The starting design is a 119-residue nanobody (VHH) set against the helices and loops of its target, an IrrE N-terminal-like domain-containing protein from Flavobacteriales.

Target sequence: MPVKEKSLEVEKILFFLDEIGIKVVEKDLDNTFLPGLALGPSCIYIDFDKLLYPGDILHEAGHLAVTTTVERELVGTDKMATNWPTEGEEIATILWSFAAAKHLKLPIEFVFHPNGYKNDSEWLISNFNDENYIGLPFLEWAGLTLGKERAANEGKEAFPAMIKWLRE

Starting design: EVQLVESGGGVVQPGGSLRLSCAASGFSVYLSKMSWVRQAPGKGPEWVSSIIAILGRILYADSVKGRFTISRDNSKNTLYLQMNSLRPEDTALYYCAKETIHYSPVEYSSQGTLVTVSS

Folding the sequences together gives this model.
């Protein structure tokens, strides 16, 4: 069902994106790969009349978040690398969206829904609930979070706690 | 540049076995969702099997469970499909595909290798 008015979950997500510096621009969109969503330079275009799965906003935000500041400004232009996002970035994005759902106190099923992940949704949920955080080396390398060992050494909270939300 | 090159097709009698290979370049098989798809003459494509190796995730179509095994060799960046107990209805063009995990669109596919199972 299209989302015609903003739910509490969507309002939480929009506020969060504003806080971390990802712009959201309301726009009429034609047929997009993700219903009601498209990426632009450092921004997410949303057509709320066509948005079916609001958790996908966090997935798209994750793509921007794990991309460097310079490259993020190129998204949606002809200057963006043709191989973006890479496979490693896709996996990092998935884990970033998990951290965002936890931060916002949203059910992780909101992000890892069967329409977006098909038969893999339950597998991802199970692995993340078991603290099997596939993608953590990328997020840690990019300076967004800490794994358990490094967090303990620095006296900080480990993933899913985040040091920052956007890669430089 | 992304390339997928498959091999190992041929003609085999019912009950026989074949091993298909799909050599990949330009991306990591280990980090990707990889699938085998087949298309019988005059029919649409049929999903056969998928692997997301980094997640330890393997899936099979009901029609091939227990007979086919998907695997990969990370050092050769190569995907495999071991097909045992082949039946005439397994006759098809088999190709490998690279997919994304989110929404699972096929990003790249190989040209295909023909498997013919005939008595």
């Amino acid at each position: 069902m299209p989302v015609k008015e903003k739910s509490l979950e969507v309002e939480k997500i929009l506020f969060f994106l504003d806080e971390i510096g990802i712009k959201v621009v309301e726009k009429d969109l034609d047929n997009t790969f993700l219903p009601g969503l498209a990426l632009g330079p450092s921004c997410i275009y949303i057509d709320f009349d066509k948005l079916l799965y609001p958790g996908d906003i966090l997935h798209e935000a994750g793509h921007l978040a794990v991309t460097t500041t310079v490259e993020r400004e190129l998204v949606g232009t002809d200057k963006m690398a043709t191989n973006w996002p890479t496979e490693g970035e896709e996996i990092a994005t998935i884990l970033w969206s998990f951290a965002a759902a936890k931060h916002l106190k949203l059910p992780i099923e909101f992000v890892f829904h069967p329409n977006g992940y098909k038969n893999d949704s339950e597998w991802l949920i199970s692995n993340f609930n078991d603290e099997n955080y596939i993608g953590l080396p990328f997020l840690e390398w990019a300076g967004l979070t800490l794994g358990k060992e490094r967090a303990a050494n620095e006296g900080k909270e480990a993933f899913p706690a985040m040091i920052k939300w956007l890669r430089e | 540049e992304v390339q997928l090159v498959e091999s190992g097709g041929g003609v085999v009698q019912p009950g026989g076995s074949l091993r298909l290979s799909c050599a990949a370049s330009g991306f990591s098989v280990y980090l990707s969702k990889m699938s085998w798809v087949r298309q019988a003459p005059g029919k649409g494509p049929e999903w056969v099997s998928s692997i997301i190796a980094i997640l330890g995730r393997i899936l099979y179509a009901d029609s091939v469970k227990g007979r086919f095994t998907i695997s990969r060799d990370n050092s050769k960046n190569t995907l495999y499909l071991q097909m045992n107990s082949l039946r005439p209805e397994d006759t098809a063009l088999y190709y490998c595909a690279k997919e994304t995990i989110h929404y699972s669109p096929v990003e790249y596919s190989s040209q295909g290798t023909l498997v013919t199972v005939s008595s």

None of these binders has been made or assayed, so every structure and outcome is a prediction. Residues are numbered sequentially along each chain, not by an antibody scheme.

The binder's CDR3 loop lays Ile101 against target Ile94 and Tyr117, while His102 and Tyr103 both hydrogen-bond to target Asp56. From CDR2, Ile54 and Leu55 cover a hydrophobic patch formed by target Ile91, Trp123, Leu124 and Ile134. Salt bridges join binder Lys33 and Arg57 to target Asp120, and binder Lys98 to target Glu87.

## Mutant 1: His102Asn

His102Asn ranks worse than the starting design. The histidine lies against target Leu34, Gly116 and Tyr117 and hydrogen-bonds to target Asp56 and His59. Asparagine can also form hydrogen bonds, but it is shorter and has no ring, so it may fill this site poorly. The mutant cannot be placed reliably on the target, leaving that explanation tentative. His102 stays.

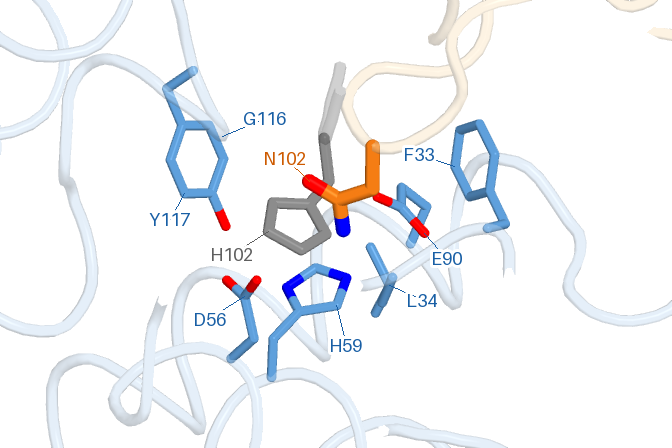
His102Asn overlaid on the earlier design's pose, with the old side chain in gray, the new one in orange and target residues including Asp56, His59 and Tyr117 in blue. Each close-up shows one of several predicted models, with close polar atoms joined by dashes; a bond that most other predictions lack is treated as absent in the text.

## Mutant 2: Phe27Tyr, Leu55Ala, Gly56Ala

Together, Phe27Tyr, Leu55Ala and Gly56Ala rank far better, giving a new best design so far. Tyr27 rests against target Glu87, which phenylalanine only grazes. Ala55 still touches target Trp123 and Ile134, but loses Leu124 and a backbone hydrogen bond to Trp123. Ala56 makes no lasting contact. Nearby, binder Arg57 settles against target Asp120, and binder Ile54 loses target Ile134. These mixed changes do not readily explain so large a gain, and no single mutation can take the credit.

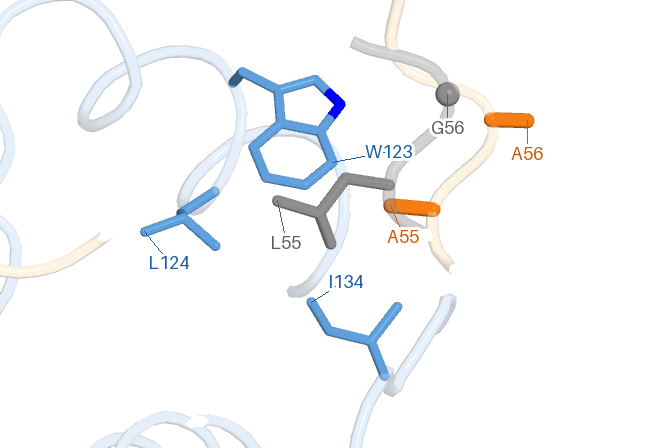
Leu55Ala and Gly56Ala beside target Trp123, Leu124 and Ile134.

## Mutant 3: His102Tyr

His102Tyr is predicted to be deleterious and is not kept. Tyrosine meets the same target residues as histidine (Leu34, His59, Gly116 and Tyr117) and preserves the hydrogen bond to Asp56. The contacts therefore offer no clear reason for the drop.

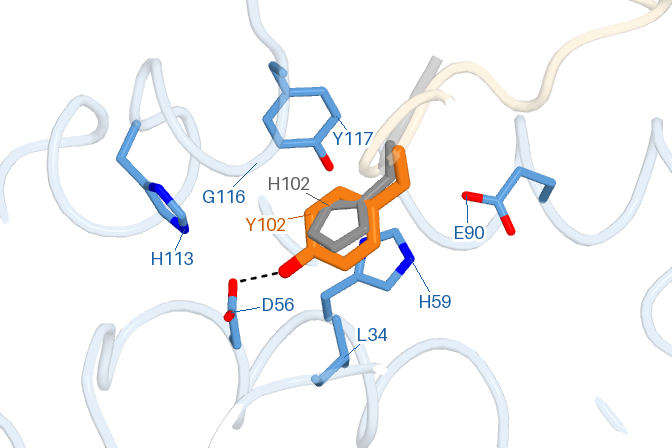
His102Tyr among target Leu34, Asp56, His59 and Tyr117.

## Mutant 4: Ala55Tyr

Ala55Tyr ranks better and joins the best design so far. Alanine reaches only target Trp123 and Ile134, whereas tyrosine adds Ile91 and Leu124. Binder Ile54 also regains its contact with target Ile134. A broad aromatic ring can bury more of this hydrophobic patch than a methyl group can, which probably accounts for the gain.

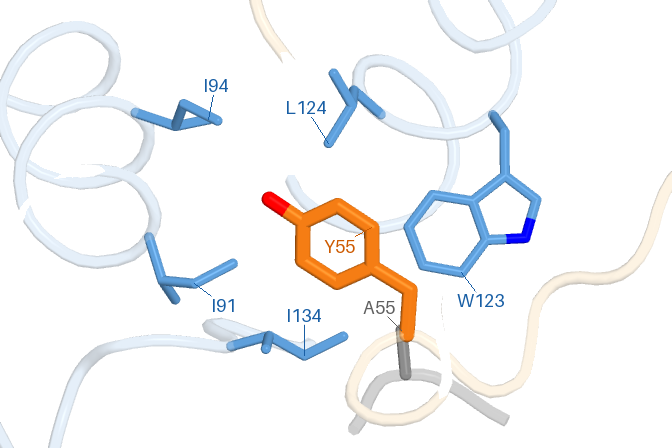
Ala55Tyr with target Ile91, Ile94, Trp123, Leu124 and Ile134.

## Mutant 5: His102Tyr alongside Tyr55

With Tyr55 in place, His102Tyr is predicted to be neutral. In this background, histidine hydrogen-bonds to target Asp56 and His59 and has a backbone hydrogen bond with Glu90. Tyrosine keeps the Asp56 bond, loses the other two and gains one to target His113, perhaps an even trade. His102 is retained. The contrast with mutant 3 suggests that a mutation's effect depends on the design that receives it.

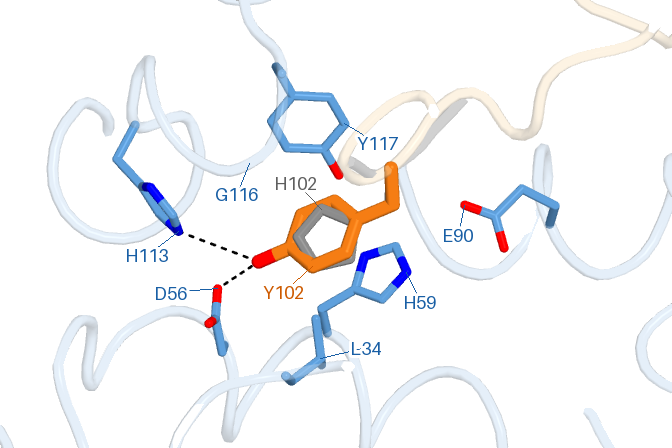
His102Tyr with target Asp56, His59, Glu90 and His113.

## Mutant 6: Tyr27Gly

The Tyr27Gly mutant ranks far worse, so Tyr27 remains. Glycine removes the ring that lies against target Glu87, and the modelled complex has no dependable arrangement. Besides losing a contact, glycine may loosen the CDR1 loop, since an aromatic residue here often helps support that loop in antibodies.

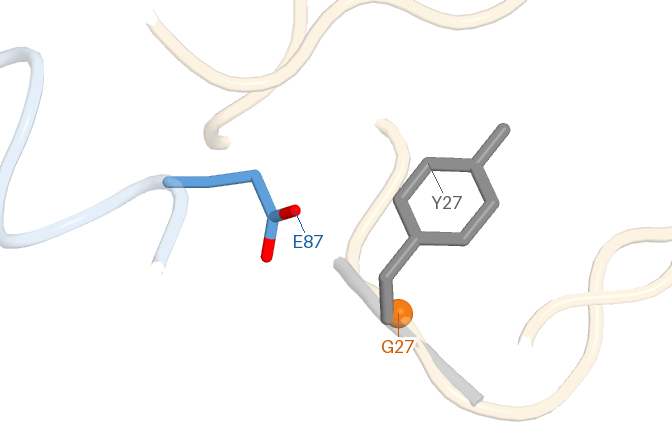
Tyr27Gly superimposed on the earlier design's pose, next to target Glu87.

## Mutant 7: Ile54Phe

Ile54Phe is predicted to be strongly deleterious and is dropped. Both side chains touch target Ile91 and Ile134, so a lost partner is not the explanation. Shape may matter instead: a flat, bulky ring could sit awkwardly where branched isoleucine fits, even though both are hydrophobic.

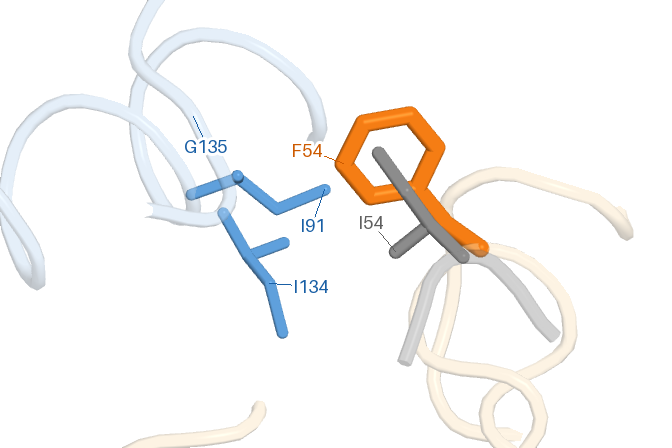
Ile54Phe near target Ile91, Ile134 and Gly135.

## Mutant 8: Lys98His

With Lys98His, the design ranks far worse. Lysine lies along target Glu87 and forms a salt bridge with it. Histidine is shorter and mostly uncharged at neutral pH, so it is unlikely to replace that pairing, although the mutant's position on the target is too uncertain to confirm this. Lys98 is kept.

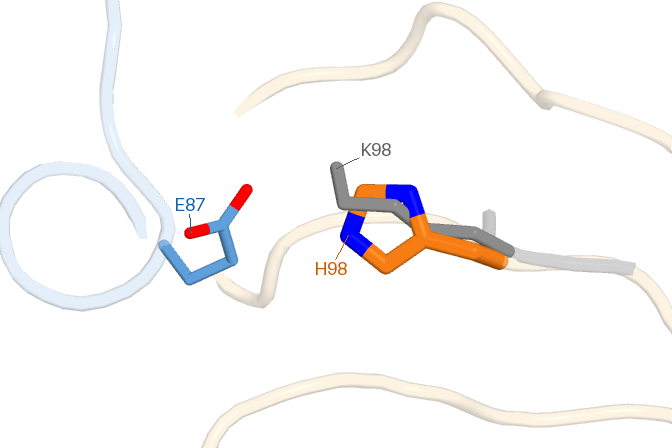
Lys98His laid onto the earlier design's pose, beside target Glu87.

## Mutant 9: Pro105Tyr

Pro105Tyr is predicted to be beneficial and is carried forward. Both residues contact target Phe33, but tyrosine offers it a larger, aromatic surface. In addition, binder Glu107 no longer sits close to the similarly charged target Glu87. Better ring packing, reduced repulsion or a loop freed from proline's constraint could each contribute.

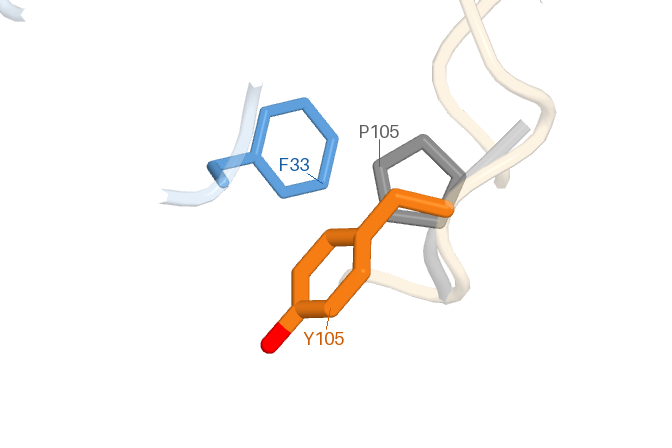
Pro105Tyr next to target Phe33.

## Mutant 10: Arg57Gly

Arg57Gly ranks far worse than the best design so far. Arginine forms a salt bridge with target Asp120, hydrogen-bonds to the backbone of Asn119 and leans on Trp123. Glycine merely brushes Trp123. The change also spreads: binder Tyr55 loses target Trp123, binder His102 loses its bond with target Glu90, and binder Tyr103 loses target His113. New contacts from binder Ile52, Tyr55 and Leu59 apparently fail to compensate, and Arg57 stays.

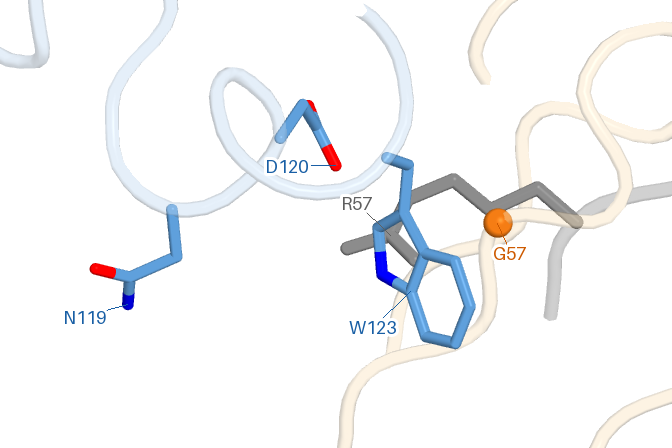
Arg57Gly with target Asn119, Asp120 and Trp123.

## Mutant 11: Leu31Asn, Ser32His, Tyr55Leu

The combination of Leu31Asn, Ser32His and Tyr55Leu is predicted to be strongly deleterious, and none is kept. Beforehand, Leu31 rests on target Glu87, Ser32 just reaches it, and Tyr55 spans the hydrophobic patch. The mutant yields no trustworthy pose. Crowding near Glu87 or thinner coverage of the patch is plausible, but the three effects cannot be separated.

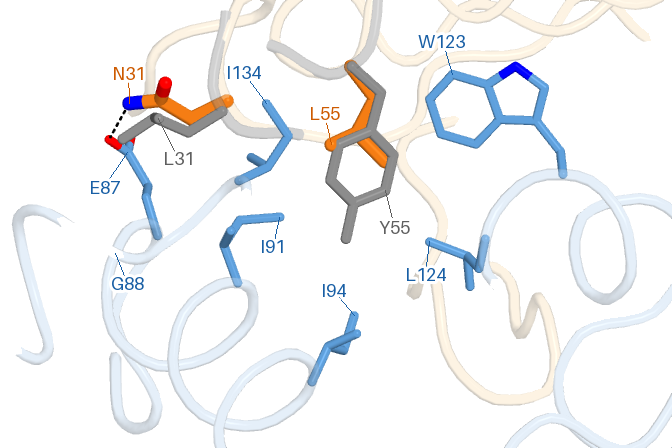
Tyr55Leu and Leu31Asn with target residues including Glu87, Ile91, Trp123 and Ile134.

## Mutant 12: Ser28Thr, Leu31Tyr, Tyr55Phe

A mutant carrying Ser28Thr, Leu31Tyr and Tyr55Phe ranks worse and is set aside. Thr28 loses serine's faint touch on target Glu87, Tyr31 contacts Glu87 as leucine does, and Phe55 keeps all of tyrosine's hydrophobic partners. So little changes that the contacts do not identify a cause.

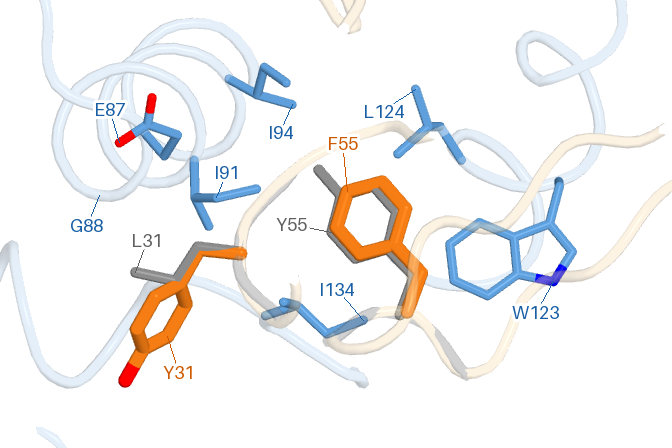
Tyr55Phe and Leu31Tyr with target Glu87, Ile91, Trp123, Leu124 and Ile134.

## Mutant 13: Tyr55Leu, His102Phe, Tyr105Gln

Tyr55Leu, His102Phe and Tyr105Gln are jointly predicted to be deleterious, leaving the best design so far unchanged. Leu55 no longer reaches target Ile91. Phe102 occupies histidine's site but lacks its hydrogen bonds with target Asp56, His59 and Glu90. Gln105 still meets target Phe33, though without an aromatic ring. Any of these losses could contribute.

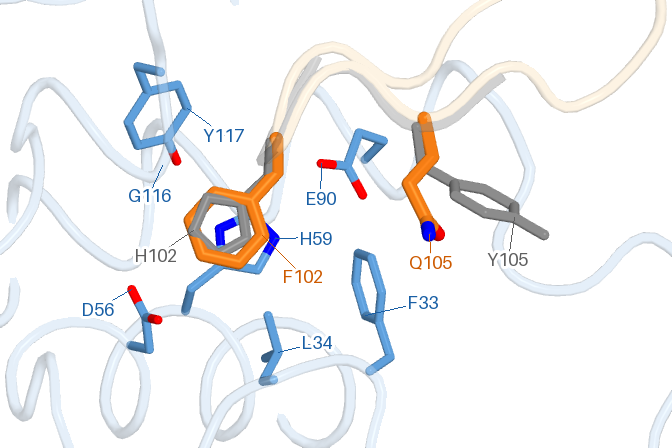
His102Phe and Tyr105Gln among target Phe33, Leu34, Asp56, His59 and Tyr117.

## Mutant 14: Ser32Gly, Arg57His, Leu59Ala

The design ranks worse with Ser32Gly, Arg57His and Leu59Ala, so all three are discarded. His57 stays against target Asp120 and Trp123, but a hydrogen bond replaces the salt bridge, and the bond to target Asn119 disappears. Binder residues 32 and 59 have little contact before or after, while binder Glu107 again approaches target Glu87. Losing arginine's charge is a reasonable suspect, consistent with mutant 10, but it is not isolated here.

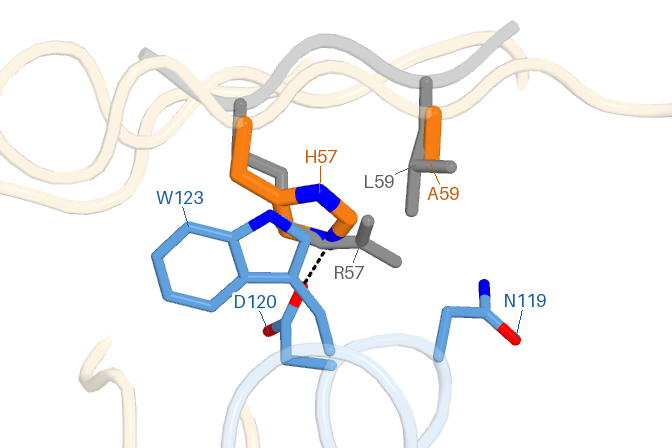
Arg57His and Leu59Ala beside target Asn119, Asp120 and Trp123.

## Mutant 15: Tyr55Trp, Ile101Leu, Tyr103Ile

Combined, Tyr55Trp, Ile101Leu and Tyr103Ile rank far worse and are not adopted. Trp55 extends to target Ile94 and Asp120, and Leu101 trades target Tyr117 for Glu90 and Ile91. Ile103 keeps the backbone hydrogen bond with target Gly116, but loses Pro35, His113 and the hydrogen bond to Asp56.

Elsewhere, binder Ser104 gains a backbone bond with target Gly116, binder Tyr27 leaves target Glu87, and binder His102 loses its bonds with target His59 and Glu90. The disturbed polar network around CDR3 may outweigh the added contacts, though no one mutation can be blamed.

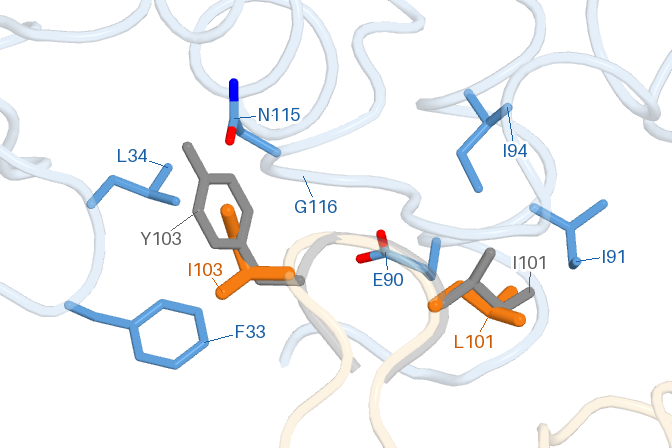
Tyr103Ile and Ile101Leu with target Phe33, Leu34, Glu90, Ile91, Ile94 and Gly116.

## Mutant 16: Tyr27Phe

The reversion Tyr27Phe ranks about the same, and Tyr27 is retained. Without the hydroxyl, contact with target Glu87 becomes marginal at no evident cost. Set beside the glycine result, this suggests that the ring is what matters. It also makes Phe27Tyr less likely to be the sole source of the gain in mutant 2, although the background has changed.

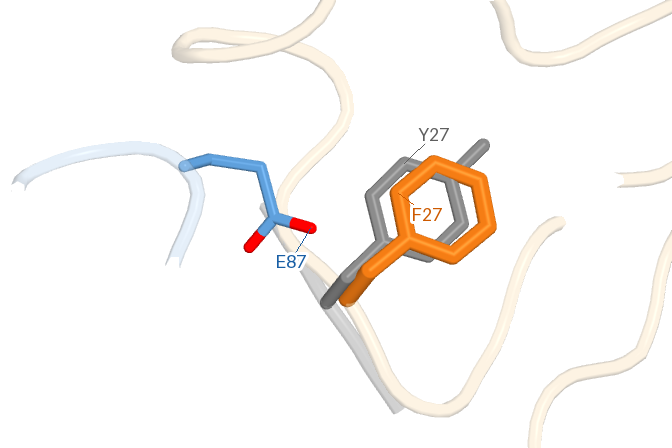
Tyr27Phe beside target Glu87.

## Mutant 17: Leu31Tyr

On its own, Leu31Tyr is predicted to be neutral, and Leu31 stays. Either side chain lies against target Glu87, and with tyrosine, binder Glu107 is also near that acid. This tolerance suggests that the decline in mutant 12 comes from Ser28Thr, Tyr55Phe or the mutations acting together.

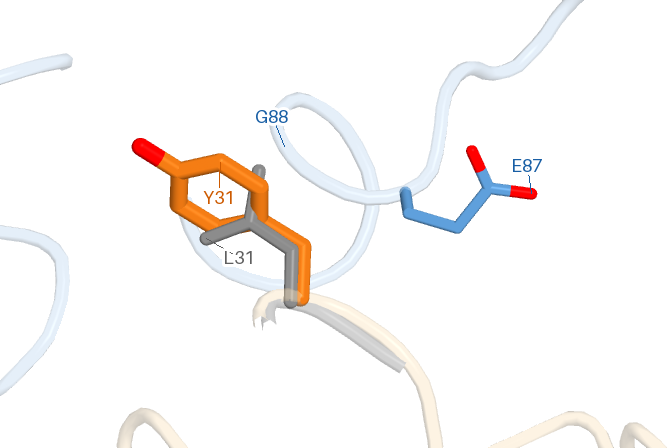
Leu31Tyr near target Glu87 and Gly88.

## The final design and what the target favors

The best design overall is mutant 9, which ranks far better than the start and has a confidently predicted interface. It carries Phe27Tyr, Leu55Tyr, Gly56Ala and Pro105Tyr.

Final design: EVQLVESGGGVVQPGGSLRLSCAASGYSVYLSKMSWVRQAPGKGPEWVSSIIAIYARILYADSVKGRFTISRDNSKNTLYLQMNSLRPEDTALYYCAKETIHYSYVEYSSQGTLVTVSS

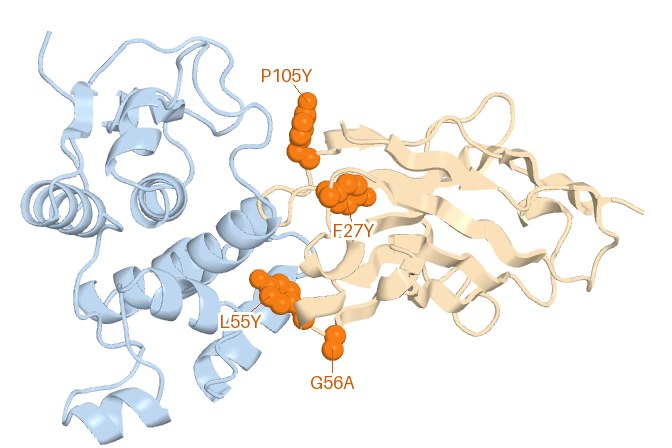
The whole final complex, with the target in pale blue, the binder in pale orange and side chains that differ from the start as orange spheres.

The predictions favor long, positively charged side chains opposite the target's acids: Lys98 for target Glu87 and Arg57 for target Asp120. Binder Lys33 also pairs with Asp120, though it is never varied. On the hydrophobic patch, they favor branched Ile54 beside aromatic Tyr55. Tyrosine outranks alanine at 55, while leucine, phenylalanine and tryptophan are compared with it only alongside other mutations.

In CDR3, binder position 102 appears to suit a ring that can hydrogen-bond to target Asp56, with tyrosine at best matching histidine. Ile101 supplies hydrophobic packing and Tyr103 both packing and hydrogen bonds, though neither is mutated alone. Tyrosine is preferred to proline at 105, facing target Phe33. In CDR1, position 27 accepts tyrosine or phenylalanine, and position 31 leucine or tyrosine.

The predictions argue most strongly against glycine at binder positions 27 or 57, phenylalanine at 54 and histidine at 98, and they also disfavor asparagine at 102.